# Side-chain changes in a minibinder against an alpha/beta hydrolase

The starting design was a helical minibinder of 72 residues, modelled against an alpha/beta hydrolase from Enterobacterales.

Target sequence: MLVTSGIPQLSYVSEGRGPLVIMLHGLLMDGKSWTDNGMSSFFSPFFHVVCPDLLGHGKSVKPHVQSLYTQENQALSIVKIMDALDYEKAHVIGYSSGAWVGLGLLNHYPERLNSAVLGGWDFSNGLPETPNGKLTFDMFISFARTTAPELTSGLSLEDEESIKCFFNELRKYTGEKEGLFPYQTPTLFWAGTSDPYYVSMAAIAEQYSLPMITGKGDHLSEINNPDKASINGIFKFIESLEG

Starting binder sequence: KTKSKEFQSLAWEVFFFALWYLREILKVKGDNTTLDDINELIAEVRKMTGGNEELFQIFKDFIDKYFVAALN

All structures were computed, and every shift in binding reflects how a structure prediction model rated the variant's interface, not a measurement.

Binder helix 1 supplied most of the interface. Its W12 sat among target F140, F143, A144 and L220 and hydrogen-bonded to T147. Binder F15 lay against target L135 and F143, and binder F16 against P128, P196 and H219. Binder S9 hydrogen-bonded to target D218, an acid that also lay close to binder E13. From helix 3, I58, F59, F62, Y66 and F67 covered a target surface made up of P131, M139, F143 and T146.

## 1. E13->T + W20->L

With E13->T + W20->L, both in helix 1, predicted binding was improved over the start. Binder E13 had held a negative charge near target D218, whereas the neutral T13 hydrogen-bonded to it. Binder W20 had made no consistent contact, while L20 reached target P196, as did binder F17. Less repulsion and more nonpolar packing could each have helped, but neither change was tested alone. This design became the current lead.

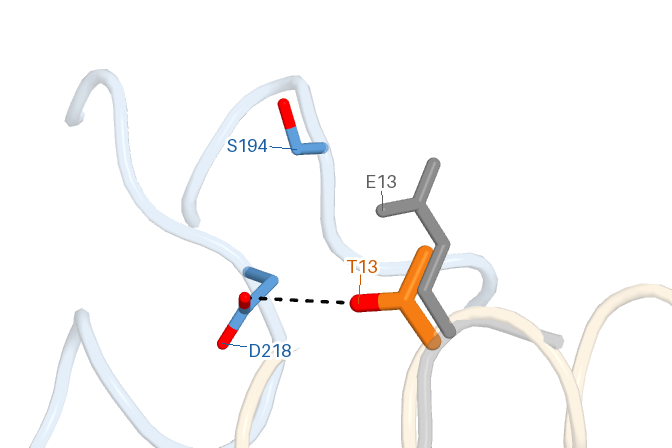
Binder E13->T near target S194 and D218, with the old side chain gray, the new one orange and target residues blue. Here and below, any dashes link polar atoms that lie close in one sampled model; the description keeps to bonds found in a majority of the models.

## 2. W12->M

W12->M left predicted binding essentially unchanged. In helix 1, methionine kept the tryptophan's contacts with target F140, F143 and L220, but gave up A144 and the hydrogen bond to T147. Binder Q8 also rearranged around target P149 and E150. A flexible hydrophobic side chain apparently filled enough of this pocket. The current lead kept W12.

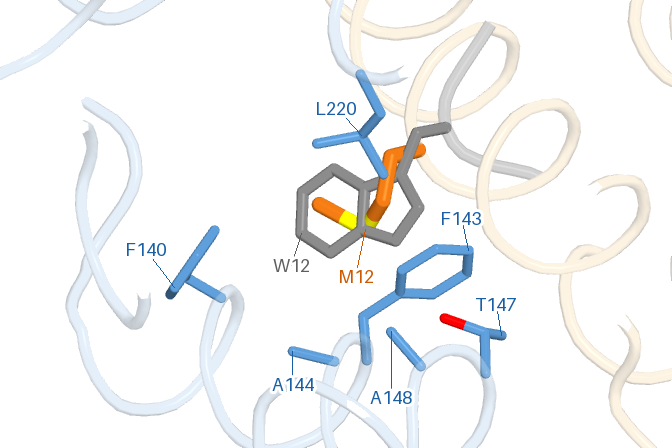
Binder W12->M among target F140, F143, A144, T147, A148 and L220.

## 3. K3->I + A70->H

The design carrying K3->I + A70->H ranked worse than the current lead. In the binder's opening loop, I3 kept the lysine's contact with target P149 and added T147. In helix 3, A70 had touched target P131, whereas H70 hydrogen-bonded to N132. Elsewhere, binder F7 left target T147 and binder F17 left P196. The losses may have outweighed the gains, though neither change could be singled out. Both were dropped.

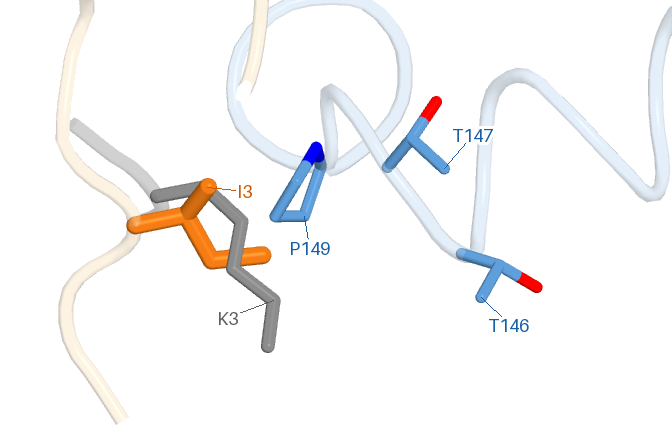
Binder K3->I beside target T146, T147 and P149.

## 4. L22->D

L22->D was predicted to be harmful. This helix 1 leucine had rested on T130 and P131 in a target loop, and aspartate reached only P131. It probably covered the loop less well, and its charge may have been unwelcome near target E129. The change was not kept.

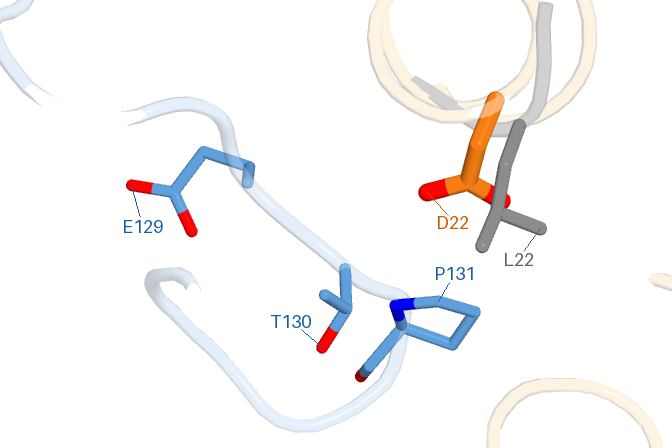
Binder L22->D next to target E129, T130 and P131.

## 5. F16->S + Y66->E

Together, F16->S + Y66->E greatly reduced predicted binding. In helix 1, F16 had contacted target P196, Y197 and H219, of which serine retained only P196. In helix 3, Y66 had lain against target D138 and M139 and hydrogen-bonded to D138 and S142, while glutamate kept only M139. Lost packing and a new acid near D138 were both plausible causes, and the pair was discarded.

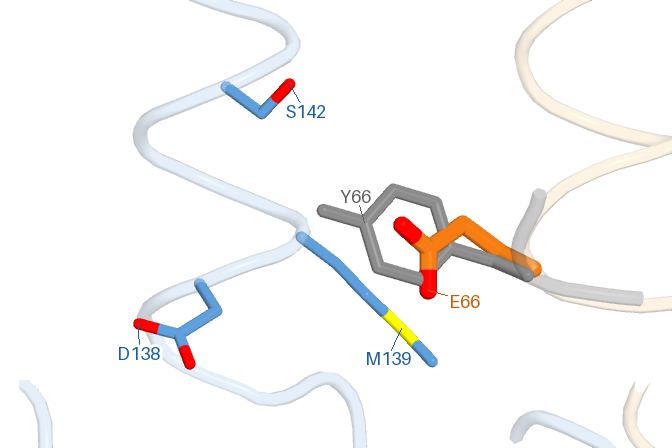
Binder Y66->E with target D138, M139 and S142.

## 6. L22->Y

Predicted binding was improved by L22->Y. Tyrosine kept the leucine's contacts with target T130 and P131 and extended to E129. Its broad ring seemed to suit this loop, where the short, charged aspartate had fared poorly. The gain came even though binder L26 lost contact with the loop and binder Y66 lost its hydrogen bond to target D138. This design became the current lead, carrying T13, L20 and Y22.

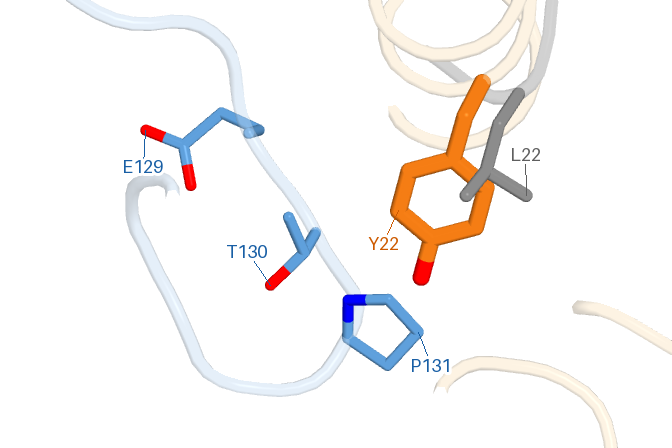
Binder L22->Y alongside target E129, T130 and P131.

## 7. T13->I

With T13->I, the design ranked far worse. In the current lead, binder T13 touched target P196, while isoleucine sat against D218 instead. Binder F7 also lost target T147. A larger, nonpolar side chain probably shielded the D218 carboxylate from water without offering a hydrogen bond in return. T13 stayed.

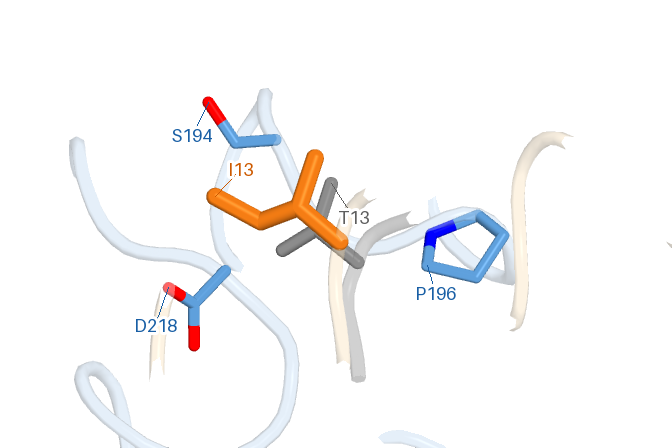
Binder T13->I near target S194, P196 and D218.

## 8. F15->V + F16->A

F15->V + F16->A was predicted to be very harmful. In the current lead, these neighboring helix 1 rings met different parts of the target: F15 lay on L135 and F143, and F16 on P196, Y197 and H219. The variant could not be placed reliably on the target, so its contacts were unknown. Shrinking both residues presumably removed too much hydrophobic surface, although this design alone could not apportion the effect. Neither change was kept.

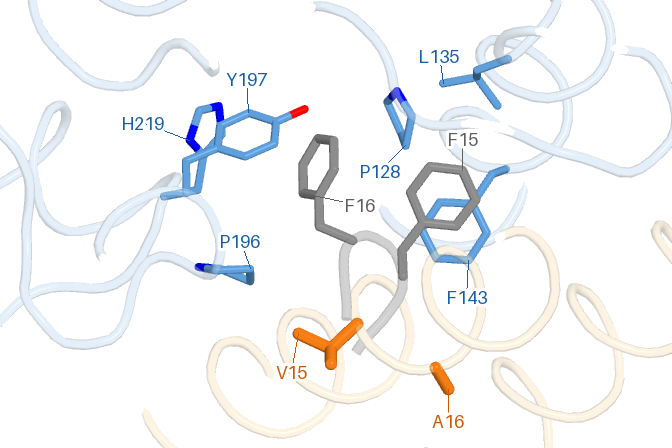
Binder F15->V + F16->A laid onto the earlier design's pose, with target P128, L135, F143, P196, Y197 and H219.

## 9. F15->V

On its own, F15->V sharply reduced predicted binding. Again no dependable binding arrangement emerged, so this change was enough to cause a large loss with F16 intact. Valine was probably too short to span target L135 and F143 as the ring had, and its beta-branched shape is also less favorable in a helix. The current lead retained F15.

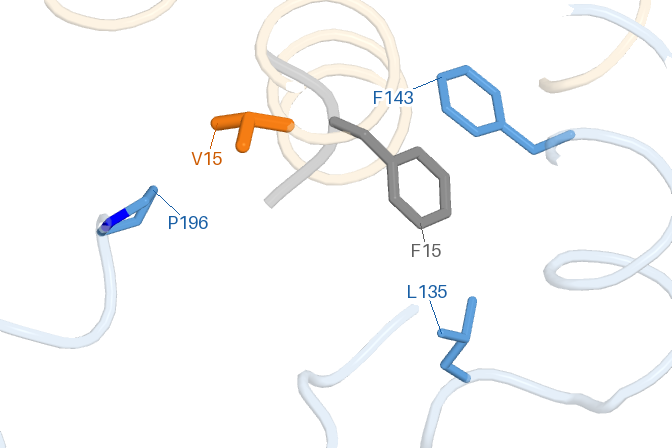
Binder F15->V overlaid on the earlier design's pose, beside target L135, F143 and P196.

## 10. F62->W

The F62->W design ranked far worse and was set aside. In helix 3, F62 had leaned on target M139, but the variant's placement was too uncertain to assign contacts. The larger indole may not have fitted the space available, though no contact evidence confirmed this.

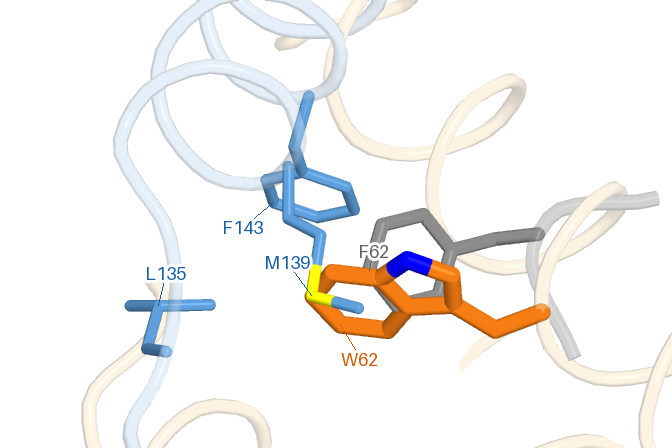
Binder F62->W laid onto the earlier design's pose, near target L135, M139 and F143.

## 11. A11->M + F67->V

Predicted binding was reduced by A11->M + F67->V. In helix 1, methionine touched the same target residues as alanine, F143 and T147. In helix 3, valine kept target P131 but lost the ring's contact with T130. The surrounding packing also shifted: binder F62 moved from target M139 to S142, binder F15 gained M139, and binder L19 and I58 lost L135 and T146, respectively. Either change could have unsettled the fit, and both were dropped.

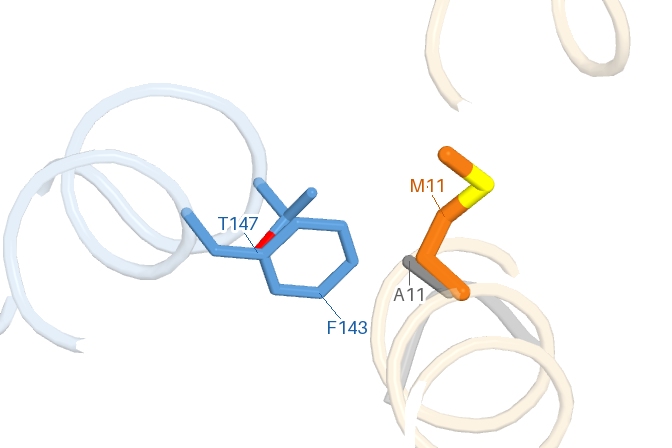
Binder A11->M facing target F143 and T147.

## 12. F16->I

F16->I was predicted to be helpful. Isoleucine met target P196, Y197 and H219 just as phenylalanine had, so the contacts did not explain the gain. The position evidently did not require an aromatic ring, and a compact hydrophobic side chain may have fitted more snugly. This design became the current lead, adding I16 to T13, L20 and Y22.

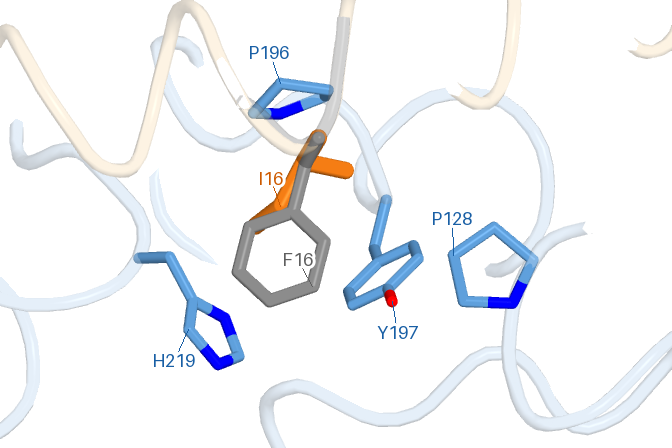
Binder F16->I among target P128, P196, Y197 and H219.

## 13. F17->G

F17->G was predicted to be harmless, ranking about level with the current lead. This helix 1 residue only grazed target P196, whether as phenylalanine or as glycine, which suggested that the ring contributed little to the interface. The change was not carried forward.

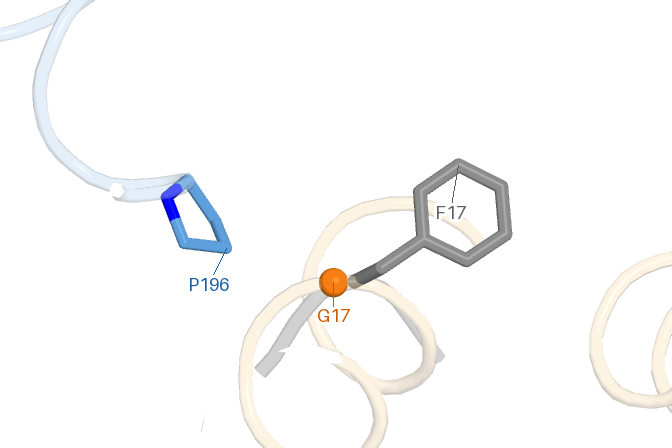
Binder F17->G near target P196.

## 14. S9->N + Y22->S

With S9->N + Y22->S, predicted binding was greatly reduced. Binder S9 had hydrogen-bonded to target D218, whereas asparagine touched D218 and S221 without that bond. Binder S22 hydrogen-bonded to the backbone of target E129 but lost the tyrosine's packing across E129, T130 and P131, while binder L26 returned to P131. The missing ring and the missing bond to D218 could each have mattered. Neither change was kept.

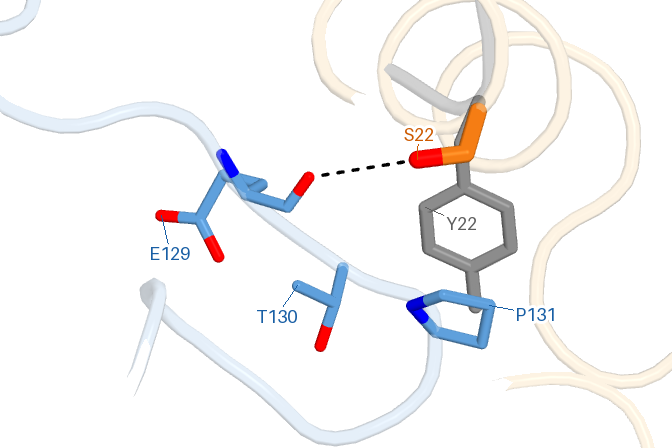
Binder Y22->S beside target E129, T130 and P131.

## 15. F15->V

F15->V, now made alongside I16, again ranked far worse and was discarded. The ring that had bridged target L135 and F143 was gone, and the variant had no trustworthy placement. The need for more than a valine here thus appeared to hold with either phenylalanine or isoleucine next door.

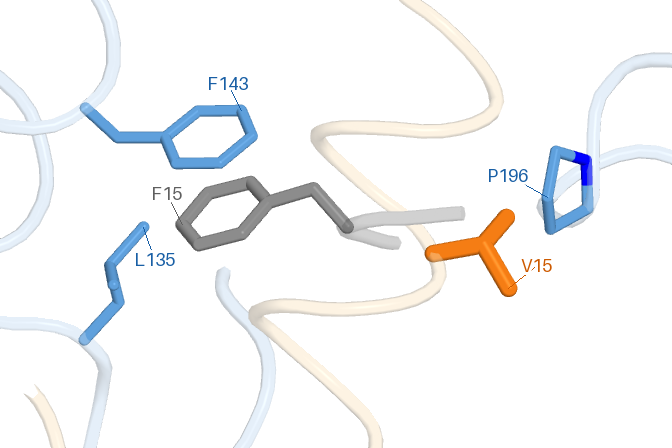
Binder F15->V superimposed on the earlier design's pose, with target L135, F143 and P196.

## The final design

The best design overall was design 12: KTKSKEFQSLAWTVFIFALLYYREILKVKGDNTTLDDINELIAEVRKMTGGNEELFQIFKDFIDKYFVAALN

It carried E13->T + F16->I + W20->L + L22->Y, all in helix 1. It ranked far better than the start, and its interface was predicted with confidence. In this complex, binder L20 lay against target P196 and Y197, and binder R23 formed a salt bridge with target D122.

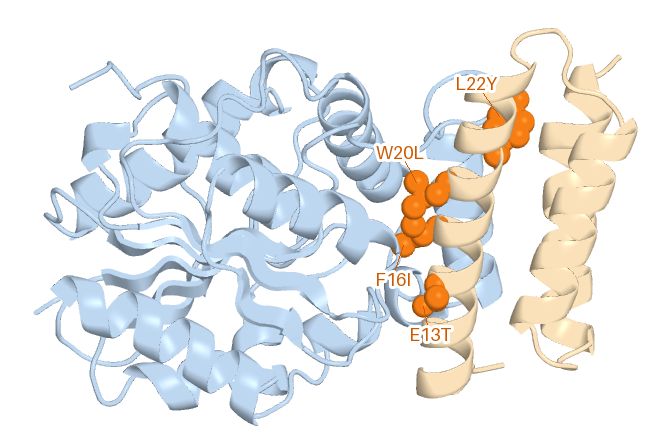
The whole final complex, with the target pale blue, the binder pale orange and side chains that differ from the start as orange spheres.

## What this target wants from a binder

The predictions favored a hydrophobic face on helix 1, with phenylalanine at binder position 15 against target L135 and F143. Position 12 accepted tryptophan or methionine beside target F140, F143 and L220. Near target P196 and Y197, they favored isoleucine at 16 and, as part of a paired change, leucine at 20. Tyrosine at 22 best suited the target loop from E129 to P131, while position 17 mattered little.

Around target D218, the better-ranked designs had small hydroxyl side chains, serine at binder position 9 and threonine at 13. In helix 3, they retained F62 and Y66 against target M139 and F67 and A70 against P131, although only F62 was tested alone.

The predictions argued against valine at binder position 15, isoleucine at 13, aspartate at 22 and tryptophan at 62. Less directly, paired changes argued against very small residues at 16 or 22, and against acids facing target D138 or D218.